# Substitutions in a minibinder against a bacterial DUF2513 domain-containing protein

The target is a DUF2513 domain-containing protein from bacteria.

Target sequence: MKRDLDLVRKILLAIEAMVNGRVDCDIEIPGFTKDQIGYHVFLMGQAGLLKVVDITDLDSKSPQAAPIHLTWAGHEFLDASKDEGLWSKAKSKVIKPAGGVAFDVLLEWLKAEVKQRIGL

Starting minibinder: SMAARFKPFKEQALKEAFAWARRKGLSFEETKRKVKYLVKITKALFAQGRPEEAYEFKRRYLSR

Modelled complex:
Amino acid sequence: MKRDLDLVRKILLAIEAMVNGRVDCDIEIPGFTKDQIGYHVFLMGQAGLLKVVDITDLDSKSPQAAPIHLTWAGHEFLDASKDEGLWSKAKSKVIKPAGGVAFDVLLEWLKAEVKQRIGL
Amino acid sequence: SMAARFKPFKEQALKEAFAWARRKGLSFEETKRKVKYLVKITKALFAQGRPEEAYEFKRRYLSR
């Protein structure tokens, strides 16, 4: 199962939209299966973007997790990804030239670009 | 076993969650989604030997 960075963005958006900053139902995103979403949530927990609970069972085809809430780093990633200029720059300068990119590399690149952009 | 301990927890959690959903005025479909999610998370926590965290999650989840 391939990582989809637009799915990562959409998961973060869906969680941010939830009242009280806590996930209170399964996330449904048009065009993506529950297995894809659960796998991405598992990876996002490893990357420190979300607090998660591992829900992998005997029937799971891939590692699965359920989200609890965004972390500070998750909010930073989401905010950076909302900037169309930064996201387009990430796609053209980091993701496309590499034919994909390590998630940690993209995350660190976005954090650095946000810091530079706000005049630090 | 944690499975045996989850059964009475789930029975009580369902009673509390449906009463909570009624107080909040949730639709039938919203109630289904939210109760299903509560059960999913708390079941996973029990299965991982973390029942005290399941009780705390339920408390916070239903305090909204």
């Amino acid at each position: 199962m391939k990582r989809d960075l637009d799915l990562v963005r959409k998961i973060l958006l869906a969680i941010e939209a939830m009242v009280n900053g806590r996930v209170d139902c399964d996330i449904e995103i048009p065009g993506f299966t529950k297995d894809q979403i659960g796998y991405h949530v598992f990876l996002m927990g490893q990357a420190g973007l979300l607090k998660v609970v591992d829900i992998t069972d005997l029937d799971s085809k891939s590692p699965q997790a359920a989200p609890i809430h965004l972390t500070w780093a998750g909010h930073e990633f989401l905010d950076a990804s909302k900037d169309e200029g930064l996201w387009s720059k990430a796609k053209s300068k980091v993701i496309k030239p590499a034919g994909g990119v390590a998630f940690d590399v993209l995350l660190e690149w976005l954090k650095a670009e946000v810091k530079q952009r706000i005049g630090l | 076993s944690m499975a045996a301990r989850f059964k009475p927890f789930k029975e009580q959690a369902l009673k509390e969650a449906f009463a909570w959903a009624r107080r909040k005025g949730l639709s039938f479909e919203e109630t289904k989604r939210k109760v299903k999610y509560l059960v999913k998370i708390t079941k996973a926590l029990f299965a991982q030997g973390r029942p005290e965290e399941a009780y705390e999650f339920k408390r916070r989840y239903l305090s909204r």

Every structure here, and every judgment of whether binding rises, falls or holds, is computed rather than measured.

## Step 1: Binder positions 34, 37 and 60

Should the binder carry methionine in place of Lys34, phenylalanine in place of Tyr37 and tryptophan in place of Arg60, its affinity is predicted to rise. In the second helix, Met34 gives up a salt bridge to target Asp24. Phe37 keeps tyrosine's packing against the target's Val23–Asp26 loop, but loses contact with Ala66 and a hydrogen bond to the Pro67 backbone.

In the third helix, Arg60 only grazes target Arg22, whereas Trp60 packs against Arg22 and Ile68 and hydrogen-bonds to Arg22 through the backbone. Trading a like charge for a broad ring plausibly helps, though the substitutions cannot be credited separately. All three enter the current lead.

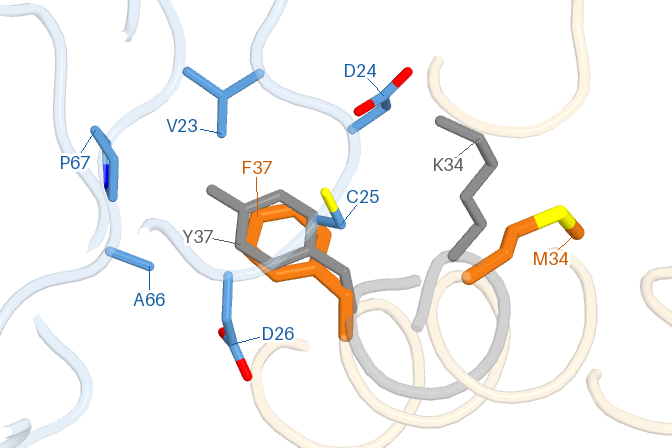
Phenylalanine in place of Tyr37 and methionine in place of Lys34, with old side chains gray, new ones orange, and target Val23–Asp26, Ala66 and Pro67 blue. Only one of the repeated predictions is pictured each time, with dashes for its possible hydrogen bonds; the text goes by what most predictions agree on, which may be fewer bonds.

## Step 2: Binder positions 40, 48 and 50

Under glutamate in place of Lys40, isoleucine in place of Gln48 and leucine in place of Arg50, predicted affinity moves sharply downward, and no reliable complex emerges. In the current lead, Lys40 forms a salt bridge with target Asp26, and Gln48 hydrogen-bonds to the target's Asp54 backbone. Neither new side chain could do the same. Arg50, in a binder loop, has no consistent contact to lose. The variant is dropped.

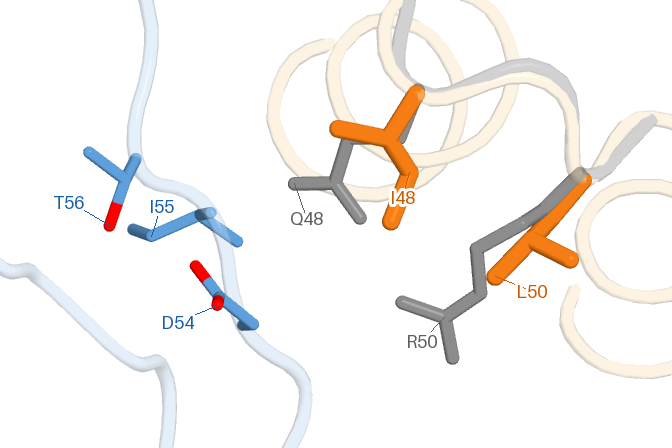
Isoleucine in place of Gln48 and leucine in place of Arg50, laid onto the earlier pose beside target Asp54, Ile55 and Thr56.

## Step 3: Binder positions 37 and 60

It seems that glutamate in place of Phe37 with arginine in place of Trp60 is highly unfavorable to predicted binding. The binder's position becomes uncertain. Glu37 would bring negative charge toward target Asp24 and Asp26, while Arg60 would return positive charge to target Arg22. Either mismatch could contribute, and both rings stay.

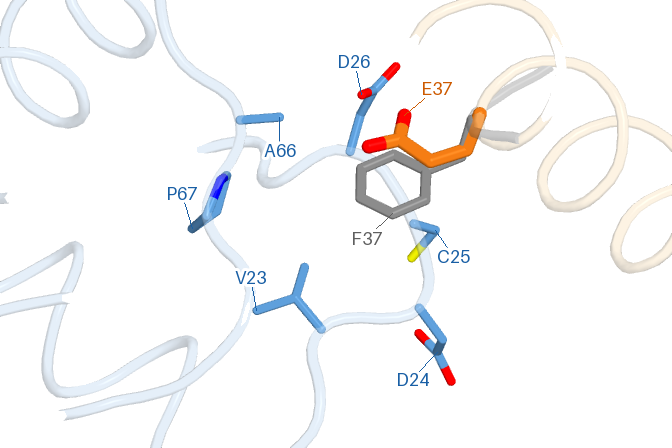
Glutamate in place of Phe37, laid onto the earlier pose beside target Val23–Asp26, Ala66 and Pro67.

## Step 4: Binder position 61

Where phenylalanine is put in place of Tyr61, modelled affinity climbs. This third-helix ring still packs against target Asp24 but no longer hydrogen-bonds to its backbone, and binder Phe37 regains contact with target Ala66. Burying a hydroxyl means stripping away its water, a cost that this hydrogen bond may not repay. Phe61 joins the current lead.

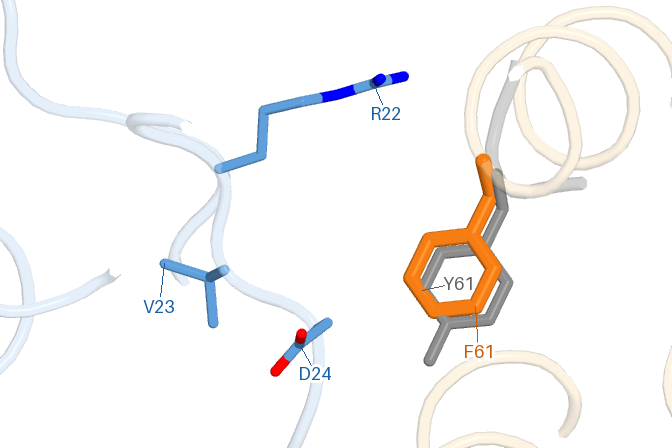
Phenylalanine in place of Tyr61, with target Arg22, Val23 and Asp24.

## Step 5: Binder positions 41 and 61

The variant with valine in place of Ile41 and tyrosine in place of Phe61 is predicted to be less able to bind. The shorter Val41 keeps target Val53 but loses Ala66. Tyr61 recovers its hydrogen bond, while the binder's terminal Arg64 loses a salt bridge to target Asp24. Since this reverses step 4, tyrosine may account for the decline, leaving valine's effect unclear. Neither is kept.

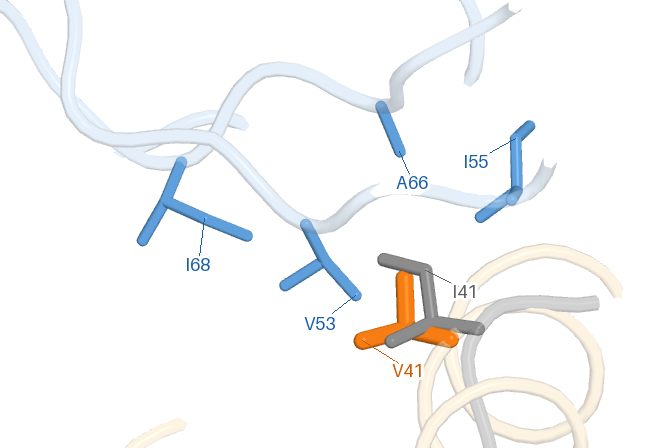
Valine in place of Ile41, with target Val53, Ile55, Ala66 and Ile68.

## Step 6: Binder positions 48 and 60

Should the binder carry tryptophan in place of Gln48 and tyrosine in place of Trp60, its affinity is expected to fall. Trp48 keeps the hydrogen bond to target Asp54 and adds packing there. Tyr60 holds target Arg22 but misses Ile68. Binder Phe37 and Ile41 also leave target Ala66, and Arg64 loses its salt bridge, suggesting a looser fit overall. The current lead stands.

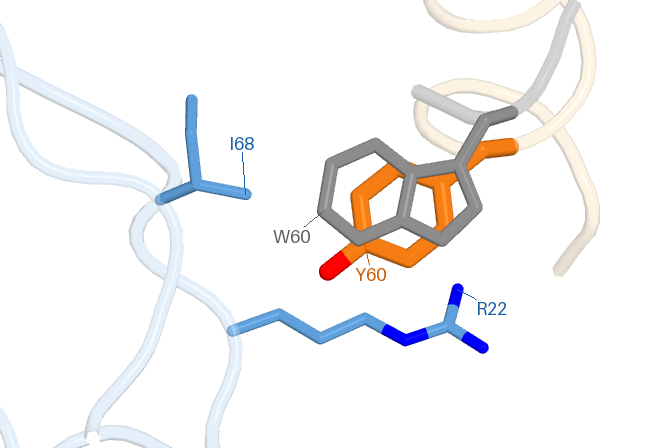
Tyrosine in place of Trp60, with target Arg22 and Ile68.

## Step 7: Binder position 37

Under serine in place of Phe37, computed affinity drops steeply, and the binder cannot be placed with confidence. The phenyl ring covers the target's Val23–Asp26 loop and reaches Ala66 on a strand. Serine is far too small to span that surface. As the only substitution, it points to Phe37 as an anchor, and the ring is retained.

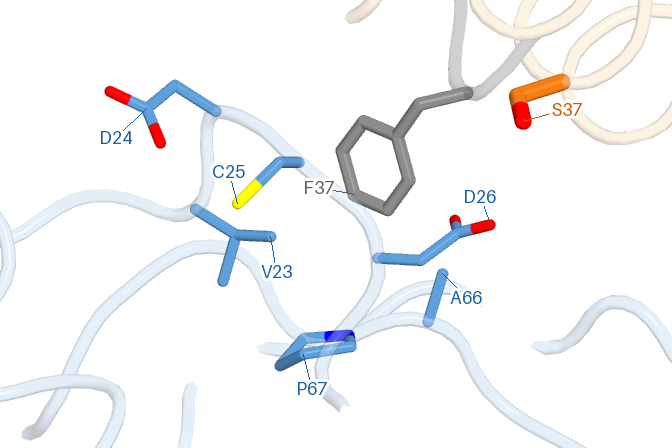
Serine in place of Phe37, with target Val23–Asp26, Ala66 and Pro67.

## Step 8: Binder positions 33, 37 and 64

It seems that combining methionine in place of Arg33, leucine in place of Phe37 and alanine in place of Arg64 is very unfavorable to modelled binding. No dependable arrangement is found. Arg33 only brushes the target, but Arg64 packs against target Arg22 and Asp24 and pairs with the latter's charge, which alanine cannot do. Leucine is hydrophobic yet lacks a flat aromatic face, which may matter too. None is adopted.

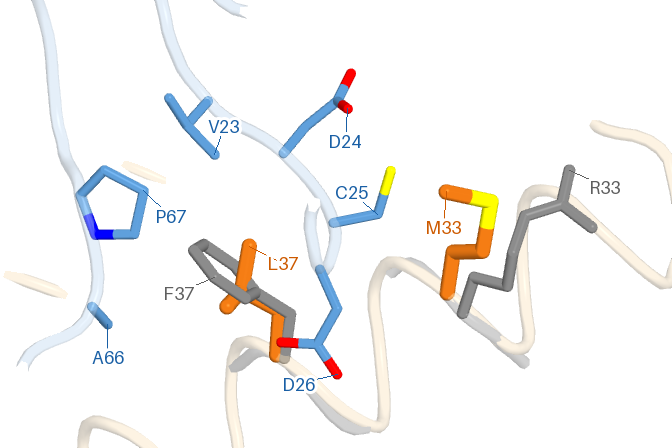
Leucine in place of Phe37 and methionine in place of Arg33, laid onto the earlier pose beside target Val23–Asp26, Ala66 and Pro67.

## Step 9: Binder positions 40 and 41

Where leucine is put in place of Lys40 and phenylalanine in place of Ile41, predicted affinity plunges, leaving the complex ill-defined. Leucine cannot form lysine's salt bridge to target Asp26, and a ring may crowd the space isoleucine occupies against target Val53 and Ala66. The two effects cannot be separated, and the pair is discarded.

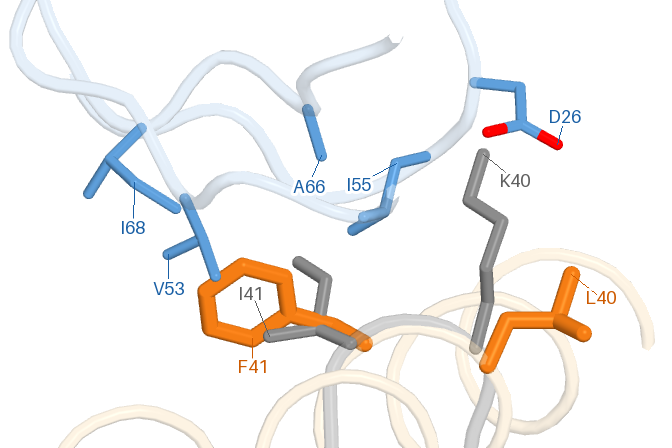
Phenylalanine in place of Ile41 and leucine in place of Lys40, laid onto the earlier pose beside target Asp26, Val53, Ile55, Ala66 and Ile68.

## Step 10: Binder position 40

The variant with glutamate in place of Lys40 is predicted to be far less able to bind, and it settles into no trustworthy pose. Lysine lies against target Ile55 and pairs with Asp26, so reversing its charge probably turns attraction into repulsion. This substitution alone could explain step 2, which therefore says little about binder positions 48 and 50. Lys40 stays.

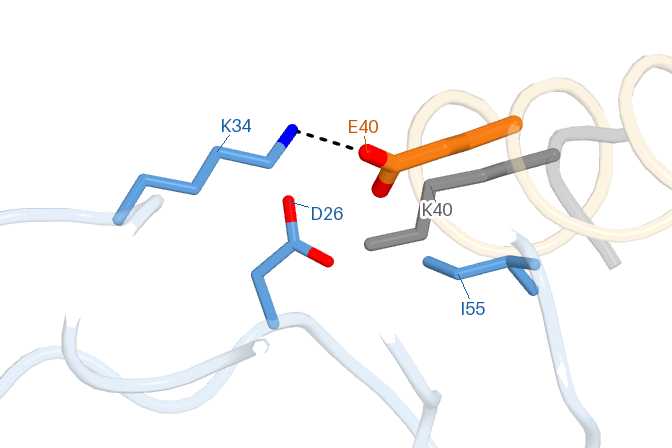
Glutamate in place of Lys40, with the target's Asp26, Lys34 and Ile55.

## Step 11: Binder positions 41 and 57

Should the binder carry valine in place of Ile41 and tyrosine in place of Phe57, its affinity is predicted to rise greatly. Val41 makes only light contact with target Val53, Ala66 and Ile68. In the third helix, Tyr57 trades packing on target Ile68 for a hydrogen bond to the Val23 backbone.

The surrounding contacts rearrange. Binder Met34 now packs against target Asp24, Phe37 reaches Pro67, and Glu56 forms a salt bridge with Arg22. Binder Trp60 loses its hydrogen bond and its Ile68 contact, and Arg64 leaves target Arg22. The new hydroxyl and the smaller valine may together let the helices seat better, but neither is tested alone. Both enter the current lead.

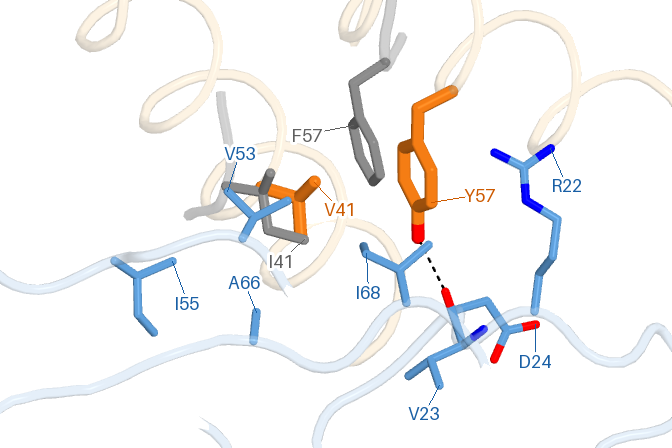
Valine in place of Ile41 and tyrosine in place of Phe57, with target Arg22–Asp24, Val53, Ile55, Ala66 and Ile68.

## Step 12: Binder positions 37, 40 and 48

Under glutamate in place of Phe37, arginine in place of Lys40 and arginine in place of Gln48, expected affinity moves far downward. No convincing complex is obtained. The arginines could in principle suit target Asp26 and Asp54, so suspicion falls on exchanging the anchoring ring for an acid beside an acidic loop. All three are set aside.

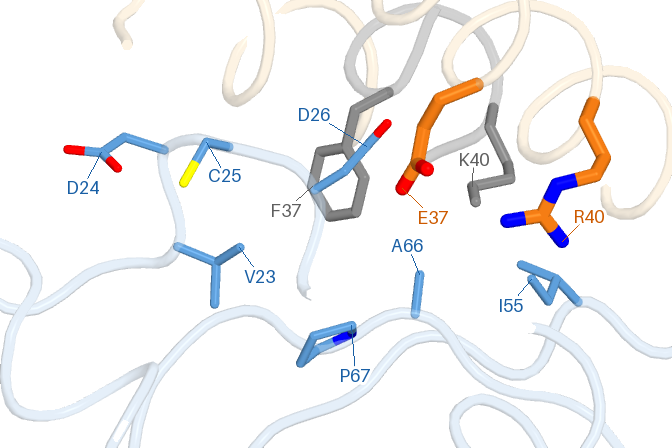
Glutamate in place of Phe37 and arginine in place of Lys40, with target Val23–Asp26, Ile55, Ala66 and Pro67.

## Step 13: Binder position 37

It seems that arginine in place of Phe37 is strongly unfavorable to computed binding, with the binder's placement left unresolved. Although positive charge complements target Asp24 and Asp26, the ring it replaces also packs against Val23, Cys25, Ala66 and Pro67. The site apparently needs aromatic shape more than charge, and Phe37 remains.

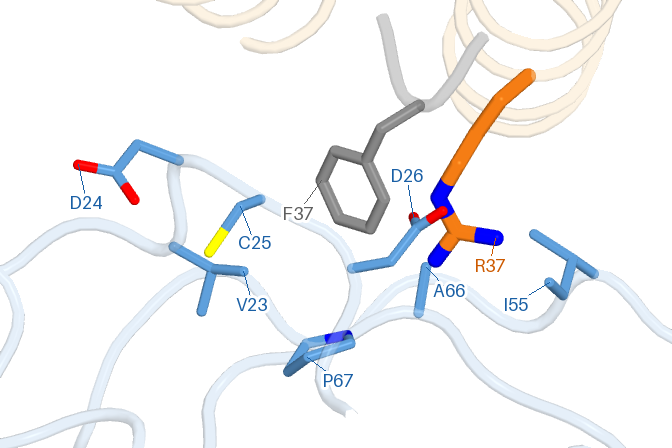
Arginine in place of Phe37, with target Val23–Asp26, Ile55, Ala66 and Pro67.

## Step 14: Binder positions 44, 60 and 64

Where valine is put in place of Ala44, glutamate in place of Trp60 and glutamate in place of Arg64, modelled affinity slips a long way. Val44 still packs against target Ile55, but Glu60 scarcely reaches Arg22, and Glu64 gives up the salt bridge to Asp24. The binder shifts, gaining contacts around the target's Val53–Thr56 stretch while Phe37 leaves Ala66 and Pro67. Two new acids near target Asp24 may drive the move. The current lead is unchanged.

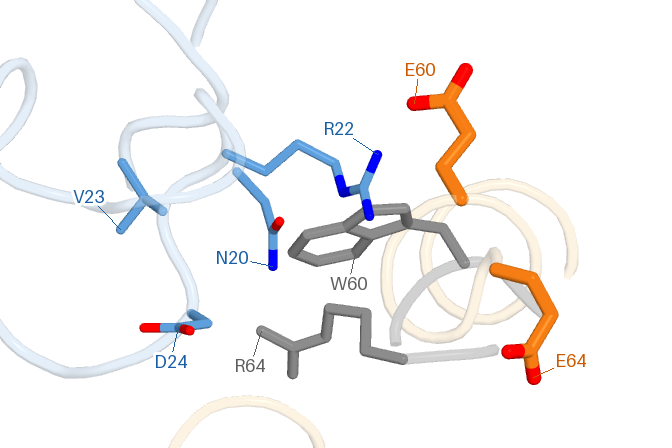
Glutamate in place of both Trp60 and Arg64, with target Asn20 and Arg22–Asp24.

## Step 15: Binder positions 33, 34 and 45

The variant with glutamate in place of Arg33, leucine in place of Met34 and isoleucine in place of Leu45 is predicted to be much less able to bind. Arg33's hydrogen bond to the target's Asp26 backbone gives way to a like-charge approach. Leu34 and Ile45 only skim target Asp24 and Val53, where their predecessors pack. Binder Phe37 and Gln48 also lose contacts. Repulsion and poorer shape may both contribute, and nothing is carried forward.

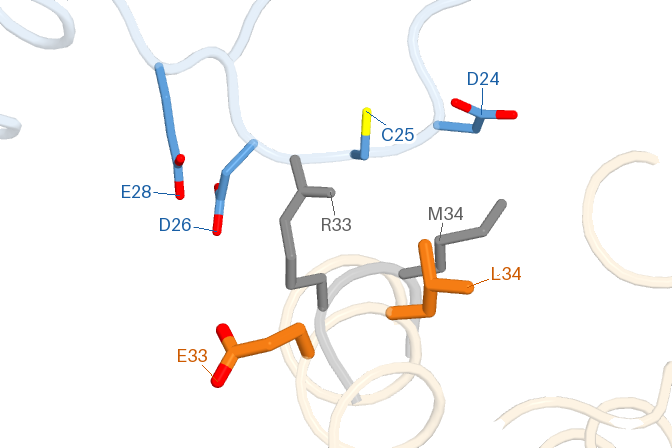
Glutamate in place of Arg33 and leucine in place of Met34, with target Asp24–Asp26 and Glu28.

## Step 16: Binder positions 48, 60 and 61

Should the binder carry arginine in place of Gln48, glutamine in place of Trp60 and tyrosine in place of Phe61, its affinity is expected to fall heavily. Arg48 adds a salt bridge to target Asp54 and a hydrogen bond to the Thr56 backbone, and Gln60 and Tyr61 make hydrogen bonds too. However, tryptophan's packing disappears, along with the links from binder Glu56 to target Arg22 and from Tyr57 to Val23. The new polar contacts apparently cannot offset those losses, and the variant is dropped.

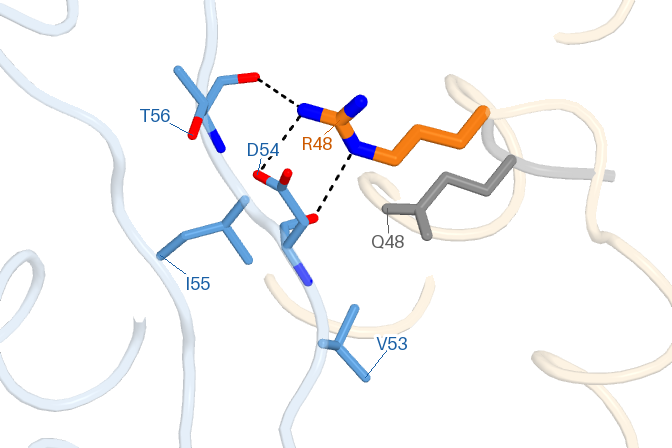
Arginine in place of Gln48, with target Val53–Thr56.

## Step 17: Binder position 64

Under lysine in place of Arg64, predicted affinity hardly moves. Lysine preserves both the packing and the salt bridge with target Asp24, suggesting that either long, positive side chain serves. The current lead keeps arginine.

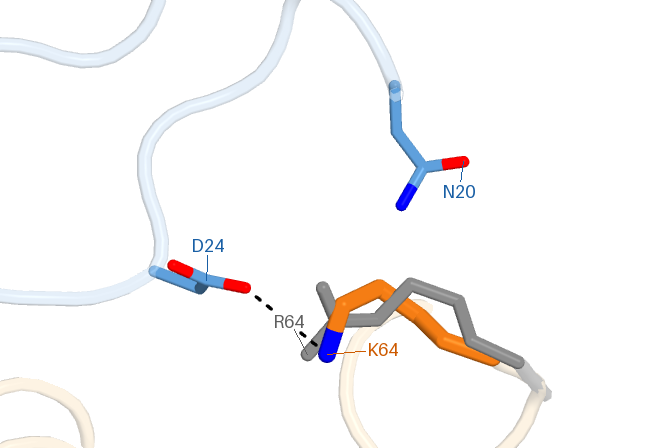
Lysine in place of Arg64, with target Asn20 and Asp24.

## Step 18: Binder position 33

It seems that asparagine in place of Arg33 is largely inconsequential for modelled binding. Asn33 loses the hydrogen bond to the target's Asp26 backbone and just brushes Cys25 and Asp26, so that bond probably contributes little. The substitution is not adopted.

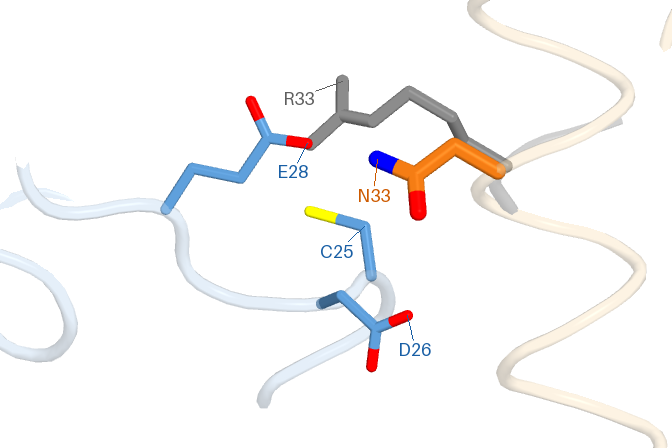
Asparagine in place of Arg33, with target Cys25, Asp26 and Glu28.

## The resulting design

The best design is the one from step 11, carrying Met34, Phe37, Val41, Tyr57, Trp60 and Phe61. Its interface is modelled with confidence, and it is predicted to bind far better than the starting minibinder.

Final sequence: SMAARFKPFKEQALKEAFAWARRKGLSFEETKRMVKFLVKVTKALFAQGRPEEAYEYKRWFLSR

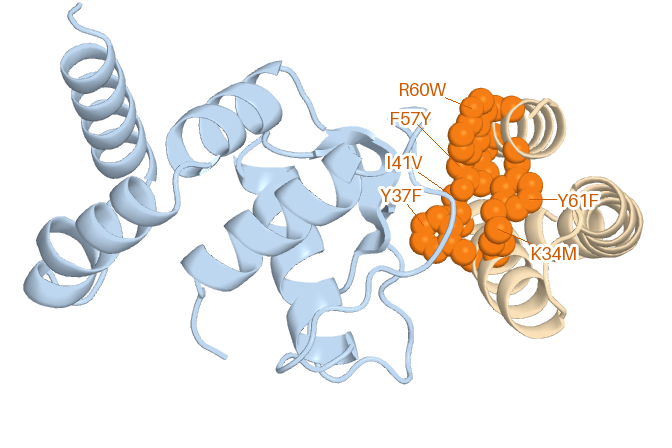
The whole final complex, with the target pale blue, the binder pale orange and side chains that differ from the start as orange spheres.

## What this target wants from a binder

The predictions favor aromatic packing around the target's Arg22–Asp26 loop, flanked by complementary charges. The firmest evidence supports an aromatic ring at binder position 37, lysine at 40 facing target Asp26, and phenylalanine over tyrosine at 61. Arginine or lysine at binder position 64 pairs with target Asp24, while position 33 accepts neutral asparagine.

With less certainty, since they arrive in combinations, the predictions favor binder Tyr57 bonding to the target's Val23 backbone alongside a compact Val41, Trp60 against target Arg22, and Met34 against Asp24. In the final model, binder Glu56 also pairs with target Arg22, and Ala44, Leu45 and Gln48 meet the target's Val53–Ile55 stretch.

The predictions disfavor small or charged residues at binder position 37 and an acid at 40, and probably acids at 33, 60 and 64 as well. They give no reason to add hydrogen bonds at the expense of close packing.